# Sequence replacements in a minibinder against a Segetibacter protein

The target was an alkyl hydroperoxide reductase subunit C/thiol specific antioxidant domain-containing protein from Segetibacter, or possibly one domain of it.

Target sequence: MSEEKIQLPDFLIAELYKGSLVDLQTFNSDTDYSKTEEKSLEVREPIATTQKISFLGENKKGVIVIVYQLDAVFLKEEDLAFLTNILKACQLNLADIAIINLSKQEIDYNTLQEQLTSKTILLFDVEPSALKLPFMIPAFQAQKFSGSTIMVAPSLSLINKAGSEGKLLKTKLWTSLKVVFDL

Starting binder, 65 residues: NSEEERRLGLERIRRILRRAKDPGERRMLRRFERLVREAPDEELYRVIKEFYYYRYLYRQYKASQ

This is the structural model for those sequences.
């Protein structure tokens, strides 16, 4: 009996329920999802504005991560695992950041600042012009603008590749992140 | 474009499920697959975000074993 841990420890289950997540018992009865009350989510966060930004994470530290991935809602699984691991070395967890897939929505820098604290903006395979910013930033370099530190990098998929090219890009990314986060 | 996002969400879950061996992980993956498949359009992003957060927490848990 002892070694079979529950599929998730209690603390993970509690984390899933913190945000009024879907009741895990909803599917025990084979009930049509449309018959389930939808009220749980709106307890914490009332109505979106017309241009509500869709993001993953909770942005507790104002670290915005912008990607462009046509074949994912936010990020591919492998790239998310890589990103979260390297940001963990920066002492950041998923709750500290906000991940935005720019292939799924159009936003500019002003809209971003109106809706999200944006102290750091990491652009992966996204140029500043995609946010309607009037400047360029060379890859792996950062620039301060209007209270934000903005860095540009190649795609996460490219950096995450195995082999010598991926190793070089991972080193450049890590070096740049140490500068951006003053590590 | 809820139809495309649902397709992408399901594809991701199913890809992970094909490789998952842990019974608890498989149970949660099947639950999220059902949730994404059956969610109304207005709930779809919420359910997909919850799945991403579950995967993140699961990876943290596995790394701590």
């Amino acid at each position: 009996m002892s070694e079979e841990k529950i599929q998730l420890p209690d603390f993970l289950i509690a984390e899933l329920y913190k945000g009024s997540l879907v009741d895990l018992q909803t599917f025990n009865s084979d009930t049509d999802y449309s018959k389930t009350e939808e009220k749980s989510l709106e307890v914490r966060e009332p109505i979106a504005t017309t241009q509500k930004i869709s993001f993953l994470g909770e942005n507790k530290k104002g670290v915005i991560v912008i990607v462009y991935q046509l074949d994912a809602v936010f990020l591919k699984e492998e790239d998310l695992a890589f990103l979260t691991n390297i940001l963990k070395a920066c002492q950041l967890n998923l709750a500290d950041i906000a991940i935005i897939n720019l292939s799924k929505q159009e936003i500019d820098y002003n809209t971003l600042q109106e809706q999200l604290t944006s102290k750091t903006i990491l652009l992966f395979d996204v140029e500043p012009s995609a946010l309607k910013l009037p400047f360029m930033i060379p890859a792996f370099q950062a620039q301060k603008f209007s209270g934000s530190t903005i860095m540009v990098a190649p795609s996460l998929s490219l950096i995450n590749k195995a082999g010598s090219e991926g190793k070089l890009l991972k080193t450049k990314l890590w070096t740049s992140l140490k500068v951006v986060f003053d590590l | 474009n809820s139809e495309e996002e649902r397709r992408l969400g399901l594809e991701r879950i199913r890809r992970i499920l094909r490789r998952a061996k842990d019974p608890g992980e498989r149970r949660m993956l099947r639950r999220f697959e059902r949730l994404v498949r059956e969610a109304p359009d207005e709930e779809l992003y919420r359910v997909i975000k919850e799945f991403y957060y579950y995967r993140y927490l699961y990876r943290q848990y596995k790394a701590s074993q």

The site combined a hydrophobic target loop (Val73, Phe74, Leu75), a helix bearing acidic Glu77 beside nonpolar Leu80 and Ala81, and further nonpolar surfaces around Leu94 and Leu12. The binder lay against it mainly through helix 3, with support from helix 1.

Every structure and outcome here came from prediction, and nothing was measured. Each mutant was made from, and compared with, the best design so far, called the template.

## Tryptophan in place of Leu8

The mutant with tryptophan in place of Leu8 ranked far worse. In binder helix 1, the leucine had rested against target Asp71 and Ala72, whereas the mutant could not be placed reliably. The large indole may have been too bulky beside this loop.

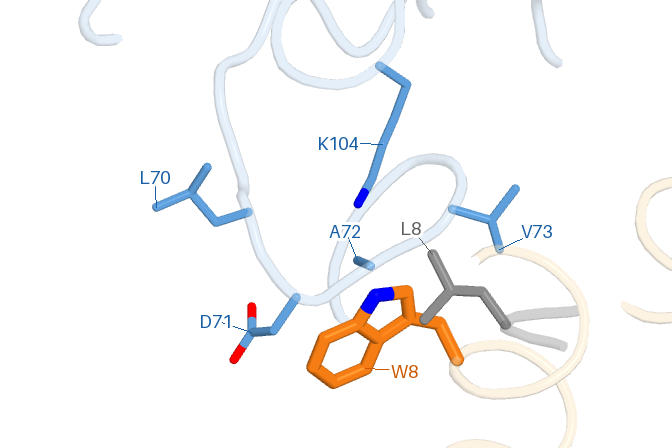
Tryptophan (orange) in place of binder Leu8 (gray), with target Asp71, Ala72 and Val73 in blue. Throughout, dashed lines are the polar contacts of just the one model drawn; the text counts only contacts that most of the models share.

## Lysine in place of Tyr45

Lysine in place of Tyr45, in helix 3, gave a better predicted binder. The tyrosine had lain against target Val73 and Phe74, while the lysine hydrogen-bonded to target Ser54, which a flexible chain with a polar tip may reach more easily. Elsewhere, binder Glu4 gained a salt bridge to target Lys104, and binder Glu50 a hydrogen bond to target Ser20. This mutant became the template.

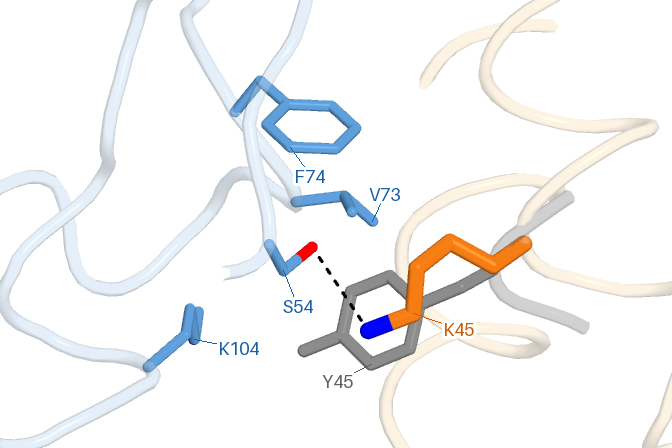
Lysine in place of binder Tyr45, with target Ser54, Val73, Phe74 and Lys104.

## Lysine in place of Arg55

The calculation strongly disfavored lysine in place of Arg55. This helix 3 arginine had both leaned on target Glu77 and formed a salt bridge with it, and without it no dependable binding mode emerged. Lysine kept the charge, so arginine's reach or its broad guanidinium group probably mattered.

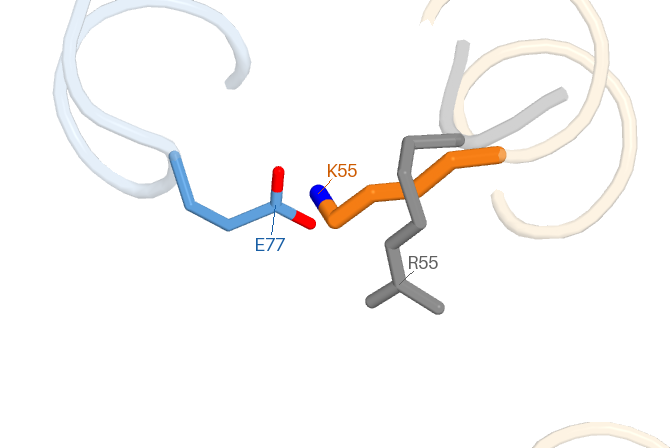
Lysine in place of binder Arg55, overlaid on the template's pose beside target Glu77.

## Glutamine in place of Tyr58

With glutamine in place of Tyr58, the mutant was predicted to bind much more weakly. The helix 3 tyrosine had only grazed target Leu12, yet its loss left the binder's placement uncertain. So light a contact did not explain the drop.

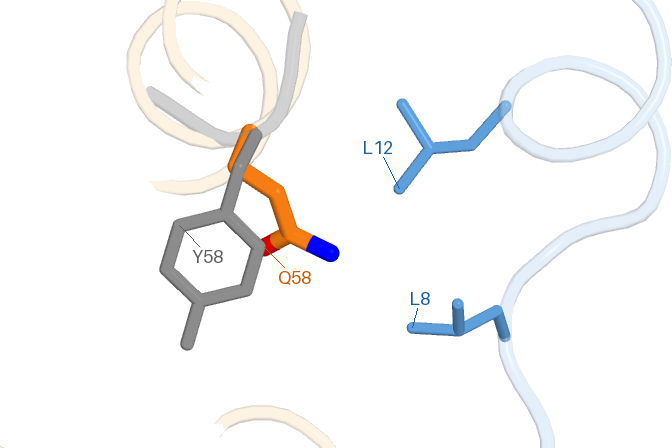
Glutamine in place of binder Tyr58, overlaid on the template's pose near target Leu8 and Leu12.

## Glutamine in place of Arg27

Glutamine in place of Arg27, in helix 2, ranked far worse. The arginine had just brushed target Ile6, and the glutamine made no lasting contact. The binder moved, losing the hydrogen bonds from its Glu50 to target Ser20 and from its Tyr56 to the backbone of target Leu94. Why a peripheral replacement moved it was unclear.

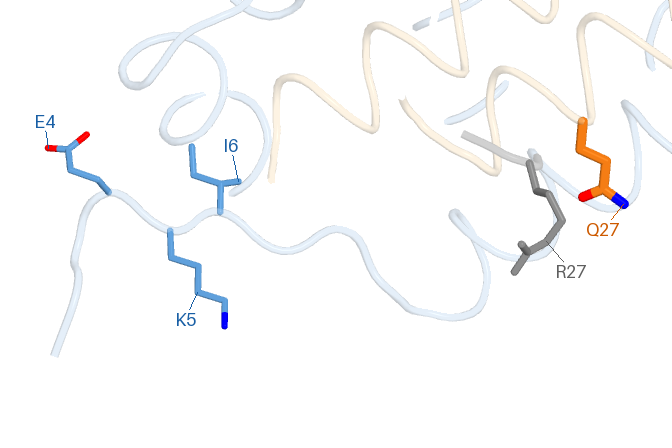
Glutamine in place of binder Arg27, with target Glu4, Lys5 and Ile6.

## Leucine in place of Arg59

The mutant carrying leucine in place of Arg59 was predicted to bind much more tightly. In helix 3, the arginine had paired with target Glu77 and touched Ala81. The leucine gave up that salt bridge and settled against target Leu80 and Ala81, a nonpolar patch that plausibly suited it better.

Binder Arg12 also gained packing against target Lys76 and Glu77 and a hydrogen bond to the Leu75 backbone, while binder Leu35, Pro40 and Glu50 lost contacts. This mutant became the template, with Lys45 retained.

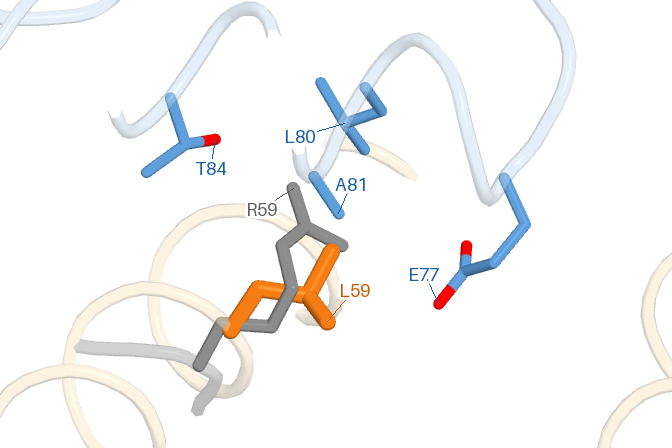
Leucine in place of binder Arg59, with target Glu77, Leu80, Ala81 and Thr84.

## Phenylalanine in place of Tyr61

Phenylalanine in place of Tyr61 made a much poorer predicted binder. Near the end of helix 3, the tyrosine had sat against target Pro9 and Phe11, but the phenylalanine met target Val22 in a shifted complex. Packing of binder Arg12 on target Lys76, and of binder Lys45 on target Phe74, disappeared. The hydroxyl apparently mattered, though no hydrogen bond to the target accounted for it.

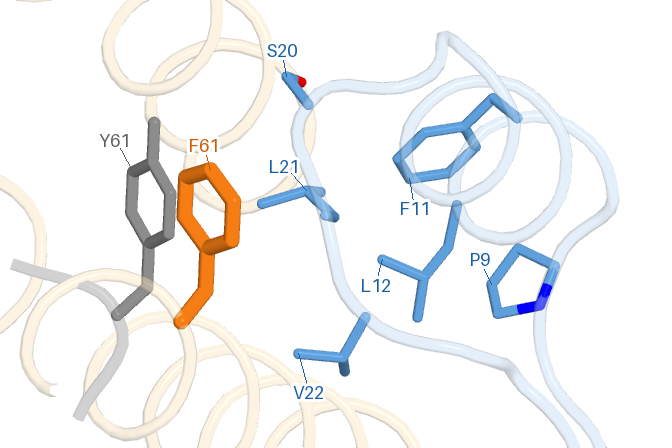
Phenylalanine in place of binder Tyr61, with target Pro9, Phe11 and Val22.

## Arginine in place of Glu50

Arginine in place of Glu50 left the ranking about the same, and the template was kept. The helix 3 glutamate had touched target Val22, whereas the arginine lay against target Leu16 and hydrogen-bonded to its backbone. One contact may have offset the other, with no evident preference for either charge.

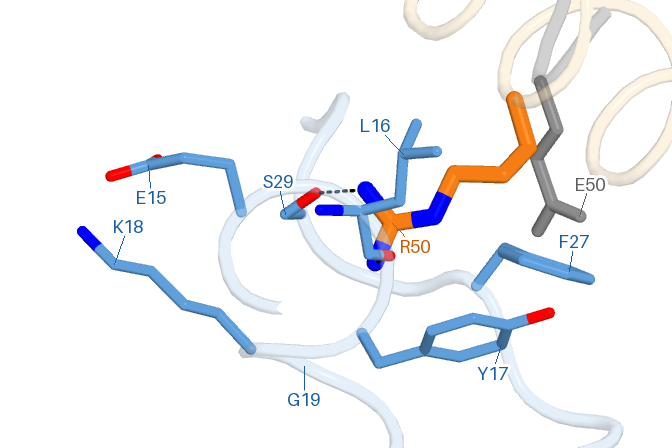
Arginine in place of binder Glu50, with target Glu15, Leu16 and Tyr17.

## Lysine in place of Ile48

Lysine in place of Ile48 was heavily disfavored by the calculation. From helix 3, the isoleucine had pressed against target Val73, and the mutant found no convincing position. Burying a charge against that valine was probably costly.

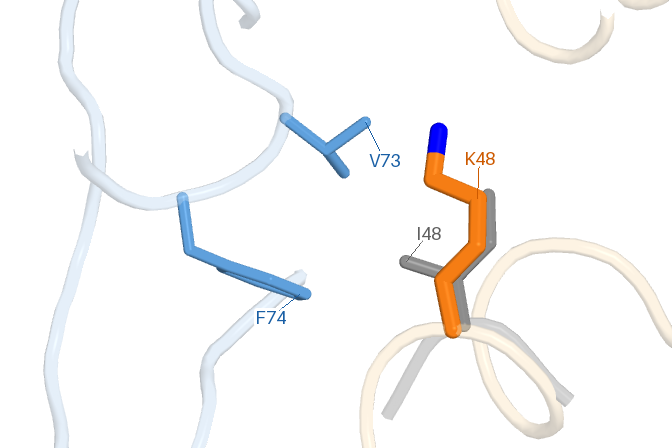
Lysine in place of binder Ile48, overlaid on the template's pose near target Val73 and Phe74.

## Methionine in place of Phe32

With methionine in place of Phe32, in helix 2, the design ranked far worse. The phenylalanine had made no consistent contact with the target, yet the mutant's complex was unreliable. Interface contacts offered no explanation, although the ring may have supported the binder's own fold.

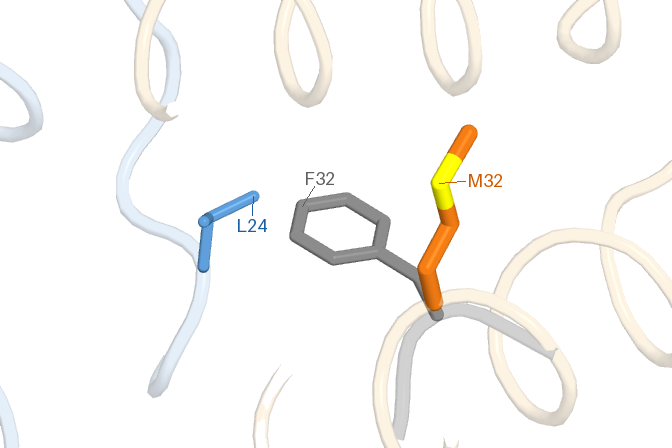
Methionine in place of binder Phe32, overlaid on the template's pose with target Leu24.

## Tyrosine in place of Arg55

A much poorer predicted binder resulted from tyrosine in place of Arg55. A neutral ring could not reproduce the salt bridge to target Glu77, and the binder had no clear placement. Together with the lysine mutant, this suggested a need for both arginine's charge and its shape.

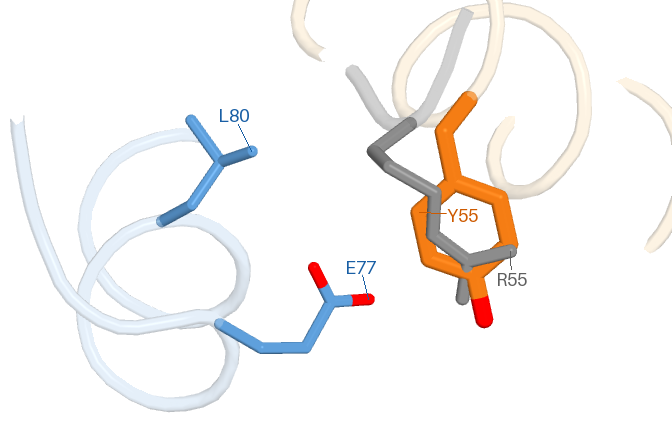
Tyrosine in place of binder Arg55, overlaid on the template's pose near target Glu77 and Leu80.

## Glutamate in place of Lys49

Glutamate in place of Lys49 was predicted to weaken binding greatly. The helix 3 lysine had stretched across target Leu56 and Phe74 and hydrogen-bonded to the Phe55 backbone. Glutamate is shorter and cannot donate that bond, which may be why the mutant lacked a trustworthy fit.

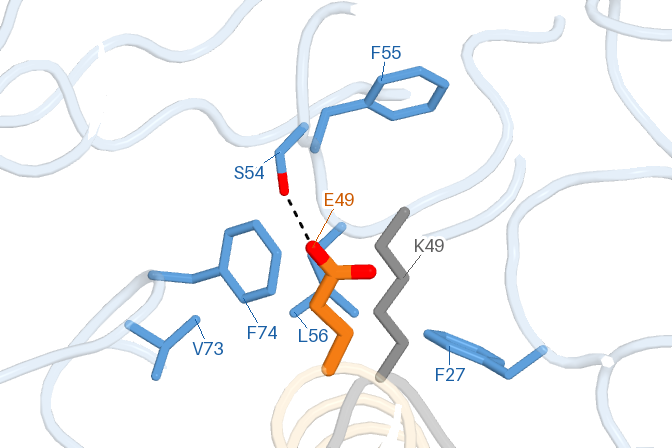
Glutamate in place of binder Lys49, with target Phe55, Leu56 and Phe74.

## Leucine in place of Ala63

The calculation was roughly indifferent to leucine in place of Ala63. At the end of helix 3, the alanine had scarcely reached target Asn85, and the leucine made fuller contact. Nonpolar bulk against a polar amide presumably added little, and the replacement was not carried forward.

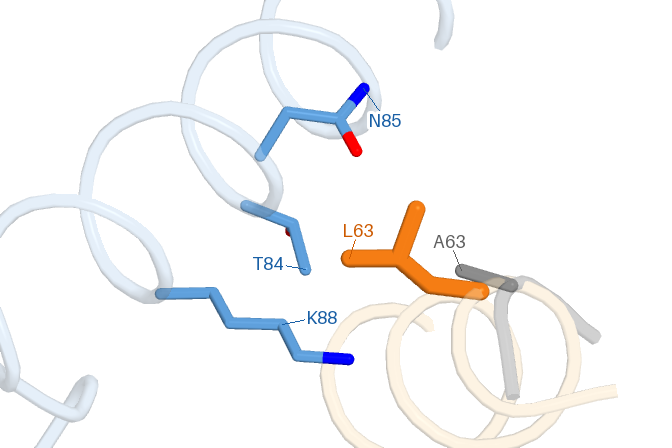
Leucine in place of binder Ala63, with target Thr84, Asn85 and Lys88.

## Tyrosine in place of Ile48

Tyrosine in place of Ile48 ranked far worse. Like the isoleucine, it touched target Val73, but the binder shifted. Binder Leu8 left target Ala72, binder Lys45 lost its bond to target Ser54, and binder Arg55 lost its packing against target Glu77. With lysine also disfavored, this spot seemed to need a compact nonpolar side chain.

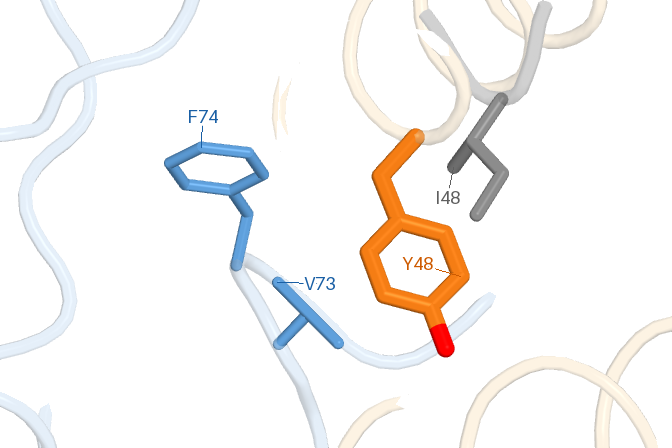
Tyrosine in place of binder Ile48, with target Val73 and Phe74.

## Aspartate in place of Tyr52

The mutant with aspartate in place of Tyr52 was predicted to bind far more weakly. In mid-helix 3, the tyrosine had nestled among target Leu56, Phe74 and Leu75, hydrogen-bonding to the Phe74 and Leu75 backbone. Aspartate, likely too short and polar for this surface, held no stable contact. The binder moved, and its Arg12 let go of target Leu75 and Lys76.

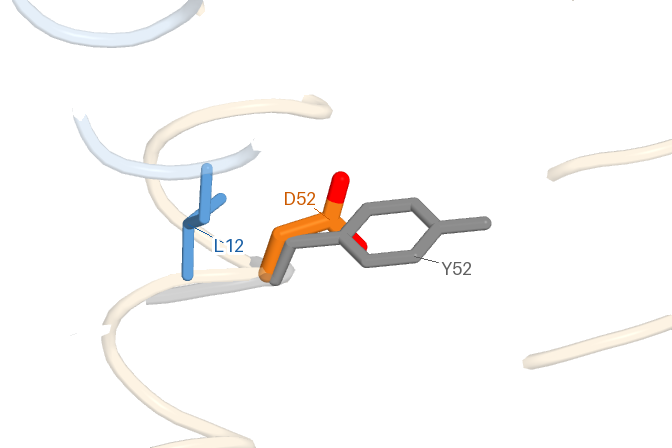
Aspartate in place of binder Tyr52, with the template overlaid on the mutant's pose and target Leu12 drawn.

## Valine in place of Gly24

Valine in place of Gly24, in helix 2, ranked about level with the template and was not kept. Neither residue engaged the target consistently. The binder shifted nonetheless, and its Arg12 lost the bond to target Leu75 and packing against Lys76 and Glu77, suggesting that those contacts were not essential.

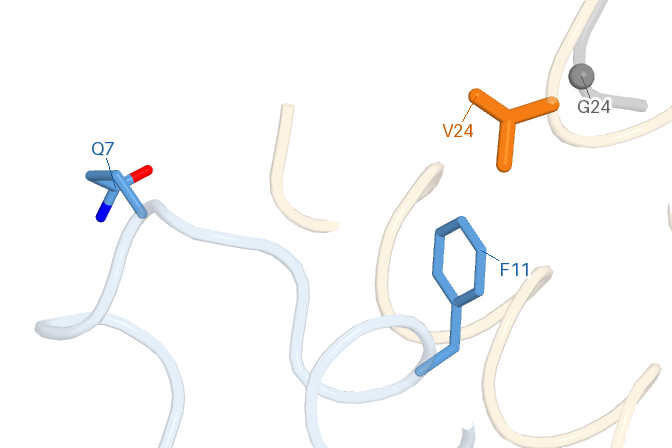
Valine in place of binder Gly24, with target Gln7 and Phe11.

## The final design and what the target wants

The best design carried lysine in place of Tyr45 and leucine in place of Arg59. It ranked far better than the start, with a confidently predicted interface.

Final sequence: NSEEERRLGLERIRRILRRAKDPGERRMLRRFERLVREAPDEELKRVIKEFYYYRYLYLQYKASQ

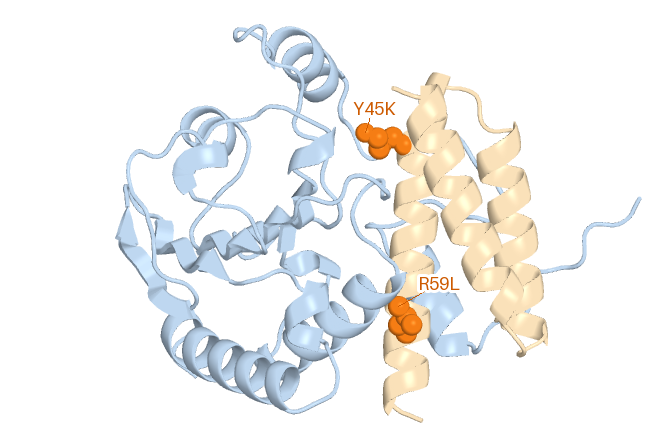
The final complex, with the target pale blue, the binder pale orange, and binder Lys45 and Leu59 as orange spheres.

The predictions favored an interface carried by binder helix 3. Around target Val73 and Phe74, they preferred compact, nonpolar Ile48, a long hydrogen-bond donor at Lys49, and Tyr52 for both ring packing and backbone bonds. Binder Lys45 suited target Ser54, binder Arg55 suited target Glu77, and hydrophobic binder Leu59 suited target Leu80 and Ala81. At the helix end, binder Tyr61 covered target Pro9 and Phe11. Binder Tyr53, Tyr56 and Leu57 also lined the interface but were never varied.

On the binder, the calculation disfavored larger rings at positions 8 and 48, a positive charge at 48, acids at 49 and 52, and even conservative replacements at 55 and 61. It also favored keeping Arg27, Phe32 and Tyr58 despite their scant contact with the target. Positions 24, 50 and 63 tolerated the replacements tried, without a predicted gain.